The target is DNA-directed RNA polymerase sigma-70 factor from Actinomycetes, possibly a single domain of it: MSEQDAACIERSRRDPEAFAEVFRRYAPDLTRYVTRRLGRDAADDVVAETFLAAFRQRDRYDPARPSARPWLYGIATNQMGRHVRAEVRQLRVLERTGTDQVTAPFTDRSDDRVSAQASGRSLAGALAALPKGHRDALLLIAWADLNYEETAQALGVRLGTVRSRVSHAAPRTRQEQSDNGGGHP

The starting design is a 63-residue minibinder: MSREELLQEYIYSLIRAGYREESALARAKARGELSPEEVRRIRERYDREEEEIRRRYRRRRRA

Co-folded model of the target and the binder:
């Protein structure tokens, strides 16, 4: 019998200790995500600002939503916007260390994976060059595991806007277009 | 104390201060004493409290 997020948030209107369940549920993953985007130095402040802002806005939570997760990640996204220098600095750190590489099995395109891996610094640079809204949409999906609808909710935009932003932000090659299914993620 | 435990204590201290600010504003309104000057005074008091909480956390995190 787990208590839904909406019930915890509703109780927190009269008993601030009730908000602790929302914090315990989401803080670990949120901290990991914000640390990855901003680096350790800025992350704790952003996480704290996020939960304080969420608490102050708790009467605006939509009780029909089954999960507070997209709502919290949306607030975090707004708070991270106040830390643009920290985000740029963190992307430079990832570029220098090559630690933002993604390892995945390649069945048909091993040369593309090796090239992307060898260019790990250029991936961090590409992320830094995106408009913020495009970077937010991409990383909520890639690093926070939100789906497209959850991302639209978090960013306060239409689903089509999320699809457009992800499509323009995702890496593409200038190779011959070979649409092997069109719907591959 | 772990980073998670320090962060939890920090966040909850901020939340409690925010709730006390809300309560102070609500009490002043109920007494008919909520003026722009009183709102500013209440907010300034709790802003100072929040800054002290943040400074304490940053010192403890560095230790």
């Amino acid at each position: 019998m787990s208590e839904q997020d909406a019930a915890c948030i509703e109780r927190s209107r009269r008993d601030p200790e009730a908000f602790a369940e929302v914090f315990r549920r989401y803080a670990p993953d949120l901290t990991r995500y914000v640390t990855r985007r901003l680096g350790r130095d800025a992350a704790d402040d952003v996480v704290a600002e996020t939960f304080l802002a969420a608490f102050r806005q708790r009467d605006r939570y939509d009780p029909a939503r089954p999960s507070a997760r997209p709502w919290l990640y949306g607030i975090a996204t707004n708070q991270m916007g106040r830390h643009v220098r920290a985000e740029v600095r963190q992307l430079r750190v990832l570029e220098r260390t090559g630690t933002d590489q993604v390892t995945a099995p390649f069945t048909d395109r091993s040369d593309d994976r090796v090239s992307a891996q060898a260019s790990g610094r250029s991936l961090a640079g590409a992320l830094a060059a995106l408009p913020k809204g495009h970077r937010d949409a991409l990383l909520l999906i890639a690093w926070a595991d939100l789906n497209y609808e959850e991302t639209a909710q978090a960013l306060g935009v239409r689903l089509g806007t999320v699809r457009s932003r992800v499509s323009h932000a995702a890496p593409r090659t200038r190779q011959e277009q070979s649409d092997n299914g069109g719907g591959h993620p | 104390m772990s980073r998670e435990e320090l962060l939890q204590e920090y966040i909850y201290s901020l939340i409690r201060a925010g709730y006390r600010e809300e309560s102070a504003l609500a009490r002043a309104k109920a007494r008919g004493e909520l003026s722009p000057e009183e709102v500013r005074r209440i907010r300034e008091r709790y802003d100072r409290e929040e800054e002290e909480i943040r400074r304490r956390y940053r010192r403890r995190r560095r230790a």

The binder's first helix lays I11, L14, I15 and Y19 against a largely nonpolar target surface that includes F19, F23, A48, F51, L52 and F55. Both binder helices form salt bridges around this patch. All structures and binding outcomes here come from computation, not measurement. Each round modifies the baseline, the best design so far.

## Round 1

Q8H and Y12M in the first helix accompany E50I in the second. Q8 rests on target F23, Y12 contacts target A20 and hydrogen-bonds to E17, and E50 pairs with target R56.

Swap these in and the binder is predicted to end up much weaker. No reliable pose emerges, so the cause cannot be traced, though giving up two polar links at once may contribute.

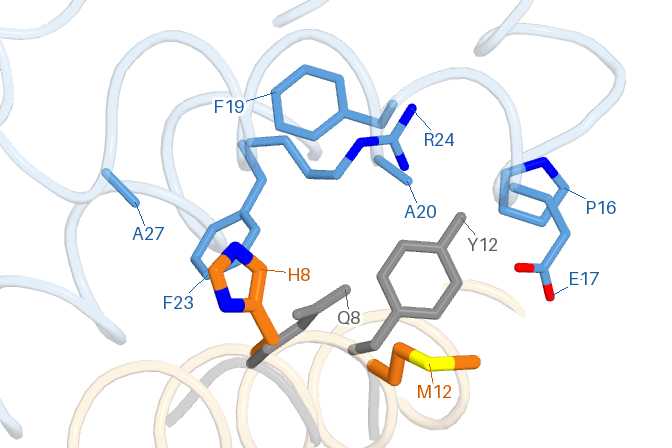
Y12M and Q8H overlaid on the baseline pose near target E17, A20 and F23, with old side chains gray, new ones orange and target residues blue. Each close-up shows one of several predicted models, with close polar atoms joined by dashes; the text counts only contacts that most of the models share.

## Round 2

R16Y, Y19V and E22K all lie in the first helix. R16 and E22 form salt bridges with target E17 and R58. Y19 touches target P16 and F55 and hydrogen-bonds to the backbone of R14.

Together, they are a large setback for predicted binding, and the model cannot place the binder with confidence. Removing a ring and two charge pairs, with lysine now near an arginine, plausibly explains it.

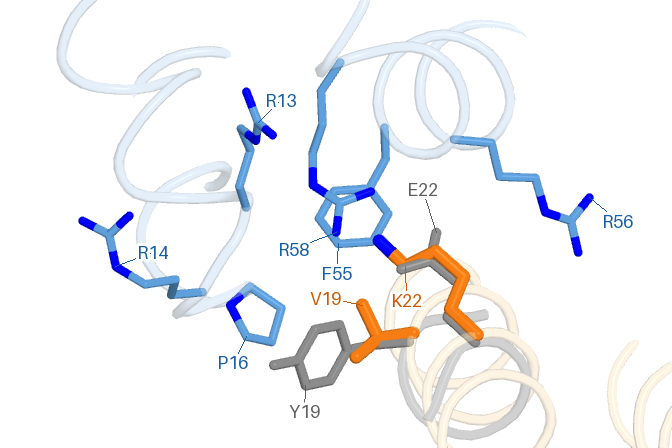
Y19V and E22K overlaid on the baseline pose beside target R14, P16, F55 and R58.

## Round 3

I15R replaces a side chain lying against target F19 and F55. Y57R, in the second helix, replaces one that hydrogen-bonds to target D44.

With both in place, predicted binding falls sharply, and the pose is uncertain. Burying a charge among phenylalanines is probably costly, although I15R is not tested alone.

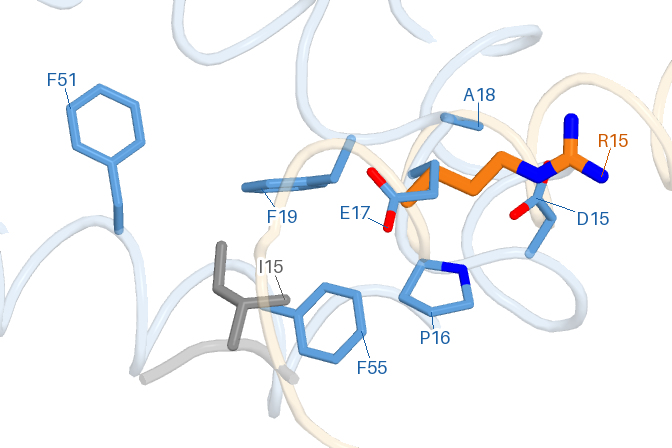
I15R overlaid on the baseline pose among target F19, F51 and F55.

## Round 4

This round combines L7F, Q8E, Y12M and E50M. On the target, L7 touches D44, Q8 touches F23, Y12 meets E17 and A20, and E50 pairs with R56.

The variant is likely to bind far less avidly than the baseline. Without a dependable pose, there are no contacts to explain why.

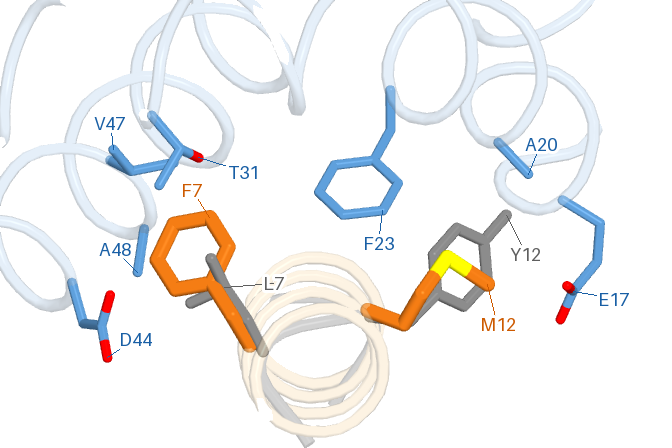
Y12M and L7F overlaid on the baseline pose near target E17, A20, F23 and D44.

## Round 5

L7F, Q8E and Y12M return, again altering the contacts with target D44, F23, E17 and A20, while binder E50 stays.

Swap in these three and the result is a much stronger predicted binder, which becomes the baseline. F7 reaches target F23 and V47 as well as D44, E8 adds a salt bridge to target R24, and M12 still covers target E17 and A20. Broader nonpolar contact and the new charge pair seem to outweigh the contacts lost at binder R3 and Y57. Only E50M separates this from round 4, so that substitution is harmful in this setting.

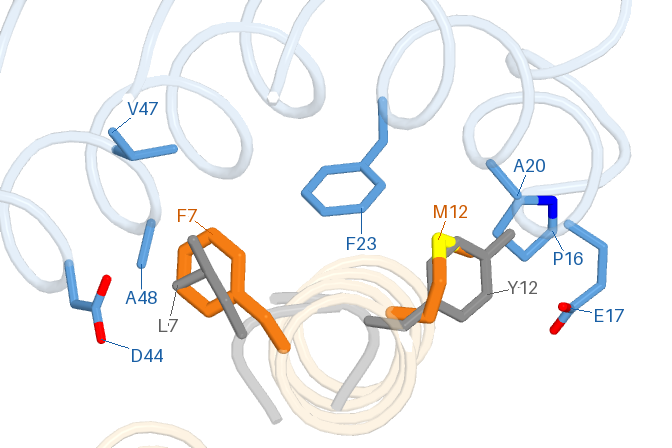
Y12M and L7F with target E17, A20, F23, D44 and V47.

## Round 6

F7M and I11M alter neighboring helical turns. Both old residues touch target F23, with F7 also reaching D44 and V47, and I11 reaching A48.

This pair is a major setback for modelled binding and yields no trustworthy pose. Flexible methionines may fit the patch less well than a ring and a branched side chain.

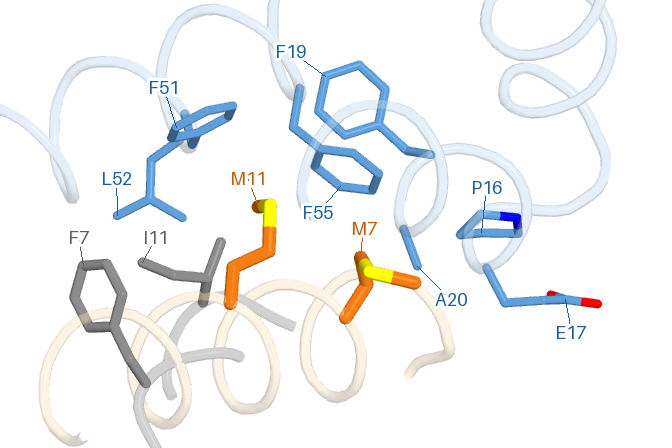
I11M and F7M, shown with target F19, F51, L52 and F55.

## Round 7

G18A in the first helix comes with D47A in the second. Neither old residue makes a lasting target contact.

With these in place, predicted binding rises, and both are carried forward. A18 now touches target F55, while A47 has no steady partner. The added methyl may fill a gap, and alanine favors helices, so either substitution could help.

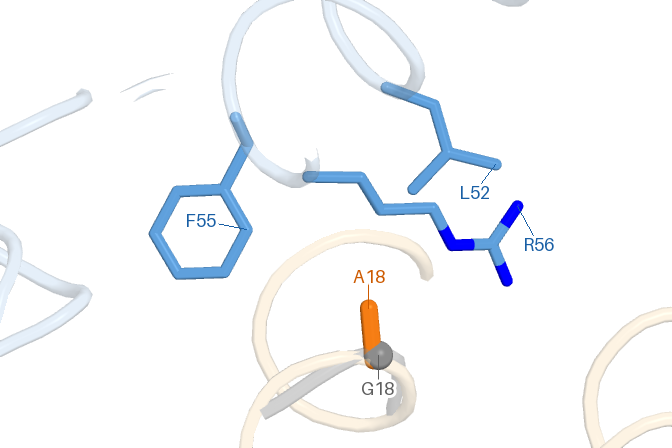
G18A beside target L52, F55 and R56.

## Round 8

The substitutions are M12N, R16M, E21S and E50R. M12 covers target E17 and A20, R16 pairs with target E17, and E21 and E50 both pair with target R56.

This variant is expected to bind much less avidly than the baseline. All three salt bridges disappear, N12 only grazes target A20, and binder Y19 loses its hold on target R14. M16 finds target P16, apparently too little compensation.

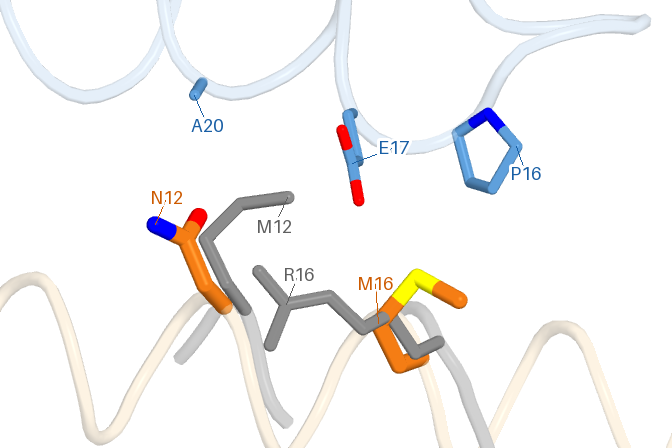
M12N and R16M near target P16, E17 and A20.

## Round 9

R3T, F7L, Y19M and R54H come together. R3 has no steady partner, and R54 just brushes target E49 and L52. F7 contacts target F23, D44 and V47, while Y19 contacts target R14, P16 and F55.

Swap them in and the binder comes out far weaker in the prediction. L7 no longer reaches target V47, M19 keeps its neighbors but loses the backbone hydrogen bond, and H54 disengages. Binder I11 gains target V47 and F51, but losing two aromatic rings may matter more.

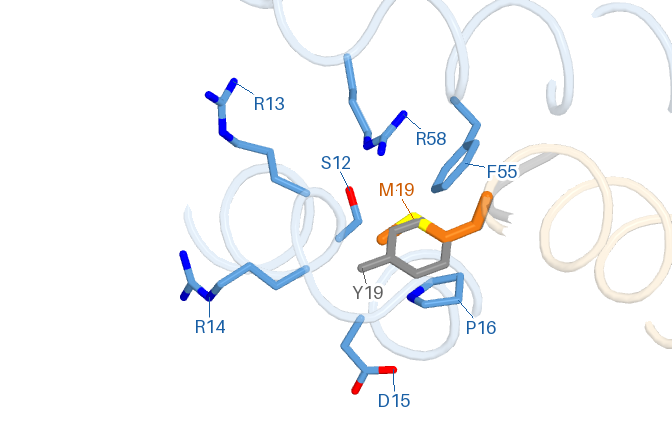
Y19M with target R14, P16 and F55.

## Round 10

E8H, I15V, A18E and E21D run along the first helix. E8 and E21 pair with target R24 and R56, I15 lies against target F19 and F55, and A18 touches target F55.

The set is a setback for computed binding. H8 keeps its neighbors without the salt bridge, and the shorter D21 loses target R56. E18 takes over that pairing but puts a charge beside target L52 and F55, which may be unfavorable. V15 retains both partners with less bulk.

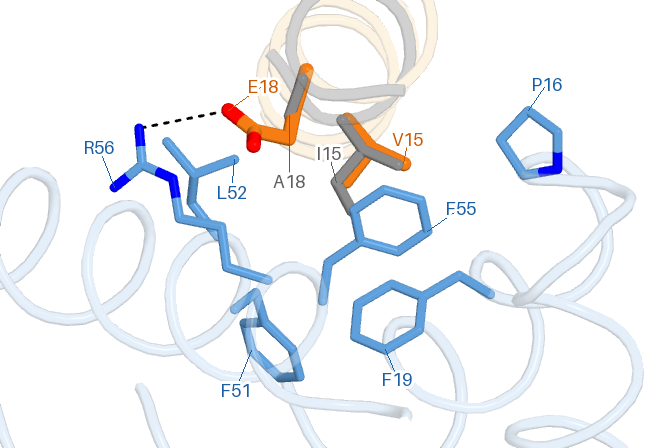
I15V and A18E among target F19, L52, F55 and R56.

## Round 11

Here E8H joins Y10H, I11V and E50I. E8 and E50 pair with target R24 and R56, Y10 rests on target A48, and I11 touches target F23 and A48.

With all four in place, predicted binding rises, giving a new baseline. H8 stays on target F23, V11 keeps both partners, and H10 and I50 make only glancing contact. Binder F7 now reaches target A48, perhaps because smaller neighbors leave room, but the contacts do not fully explain a gain that costs two salt bridges. H8, M12 and I50 also appeared together in round 1, so their effect seems to depend on context.

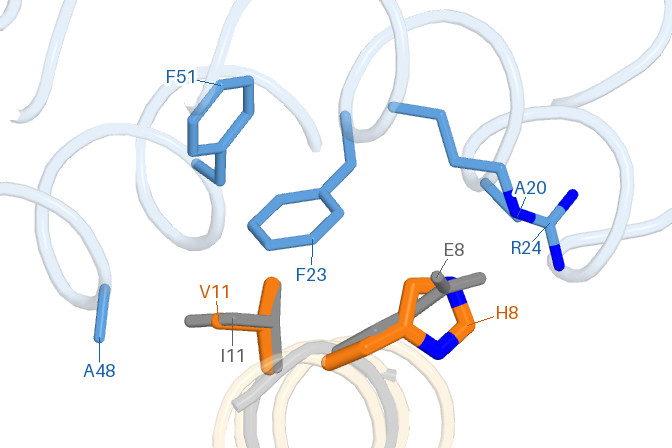
I11V and E8H near target F23, R24 and A48.

## Round 12

Y19F removes the hydroxyl that bonds to the backbone of target R14, and R54V replaces an arginine now paired with target E49.

The variant is likely to bind about as well as the baseline, which stays. Binder F19 keeps target R14, P16 and F55, suggesting that the ring matters more than the hydroxyl. V54 loses contact, possibly offset by binder R58 pairing with target D45.

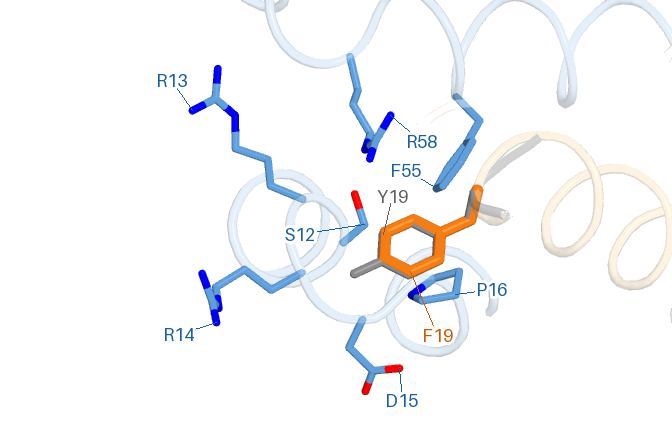
Y19F against target R14, P16 and F55.

## Round 13

E22D shortens the acid paired with target R58, while Y57E replaces a hydrogen-bond donor to target D44.

Swap in both and the binder is predicted to perform much like the baseline, so neither is kept. D22 preserves the salt bridge and E57 has no steady contact, suggesting that the tyrosine's bond is dispensable.

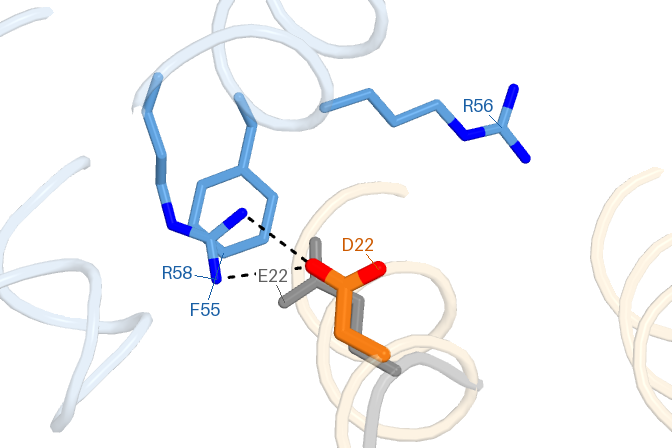
E22D beside target R58.

## Round 14

This round makes F7D, H8Q, M12Y and I50R. F7 spans target F23, D44, V47 and A48, H8 touches target F23, M12 covers target E17 and A20, and I50 skims target R56.

These are a severe setback for predicted binding, and the binder docks differently. D7 moves to target P16 and F55, Q8 and Y12 move toward target L52, and R50 has no partner. Trading a ring for an acid beside target D44 plausibly disfavors the original pose.

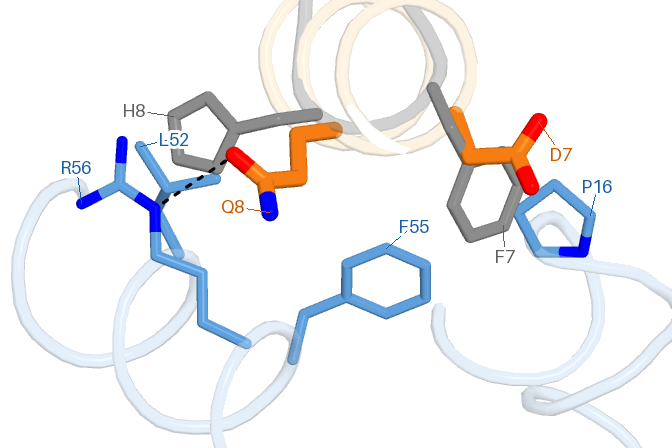
F7D and H8Q near target P16, L52, F55 and R56, with the old binder overlaid on the new pose.

## Round 15

E22L and R54K alter the residues paired with target R58 and E49, respectively.

With them in place, predicted binding falls, and the baseline stands. K54 keeps its salt bridge while L22 hardly reaches target R58, making the lost acid the likelier cause.

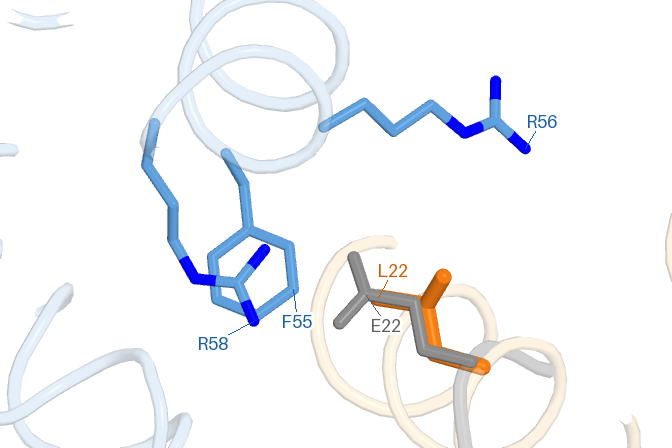
E22L near target F55, R56 and R58.

## What the target favors

The best design is the round 11 variant: MSREELFHEHVMSLIRAAYREESALARAKARGELSPEEVRRIRERYAREIEEIRRRYRRRRRA

It carries L7F, Q8H, Y10H, I11V, Y12M, G18A, D47A and E50I, has a confidently modelled interface, and is predicted to bind far better than the start.

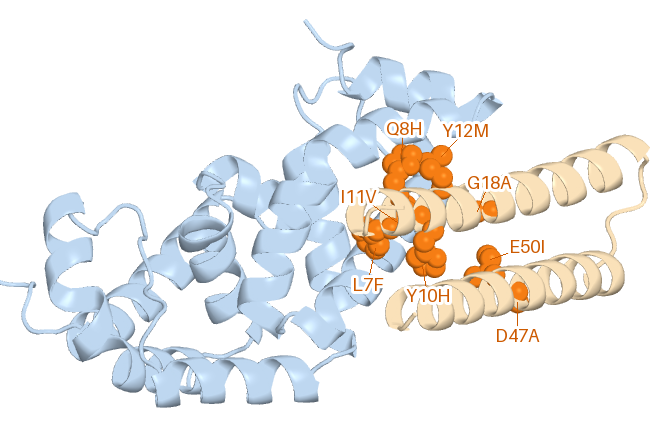
The final complex, with the target pale blue, the binder pale orange and side chains that differ from the start as orange spheres.

The predictions favor a nonpolar face on the binder's first helix, though grouped substitutions leave individual contributions uncertain. That face has phenylalanine at 7 and a branched residue at 11 against target F23 and A48, methionine at 12 over target A20, and leucine at 14 on target L52. Isoleucine at 15, alanine at 18 and an aromatic ring at 19 surround target F55.

Around the edge, they favor binder R16 opposite target E17, E21 opposite target R56, and either acid at 22 opposite target R58. Binder positions 54 and 57 look more forgiving, while 8 and 50 depend on context. The changes to avoid are those seen in weaker predicted binders: charges at 7, 15 or 18, loss of the ring at 7 or 19, and removal of the salt bridges at 16, 21 or 22.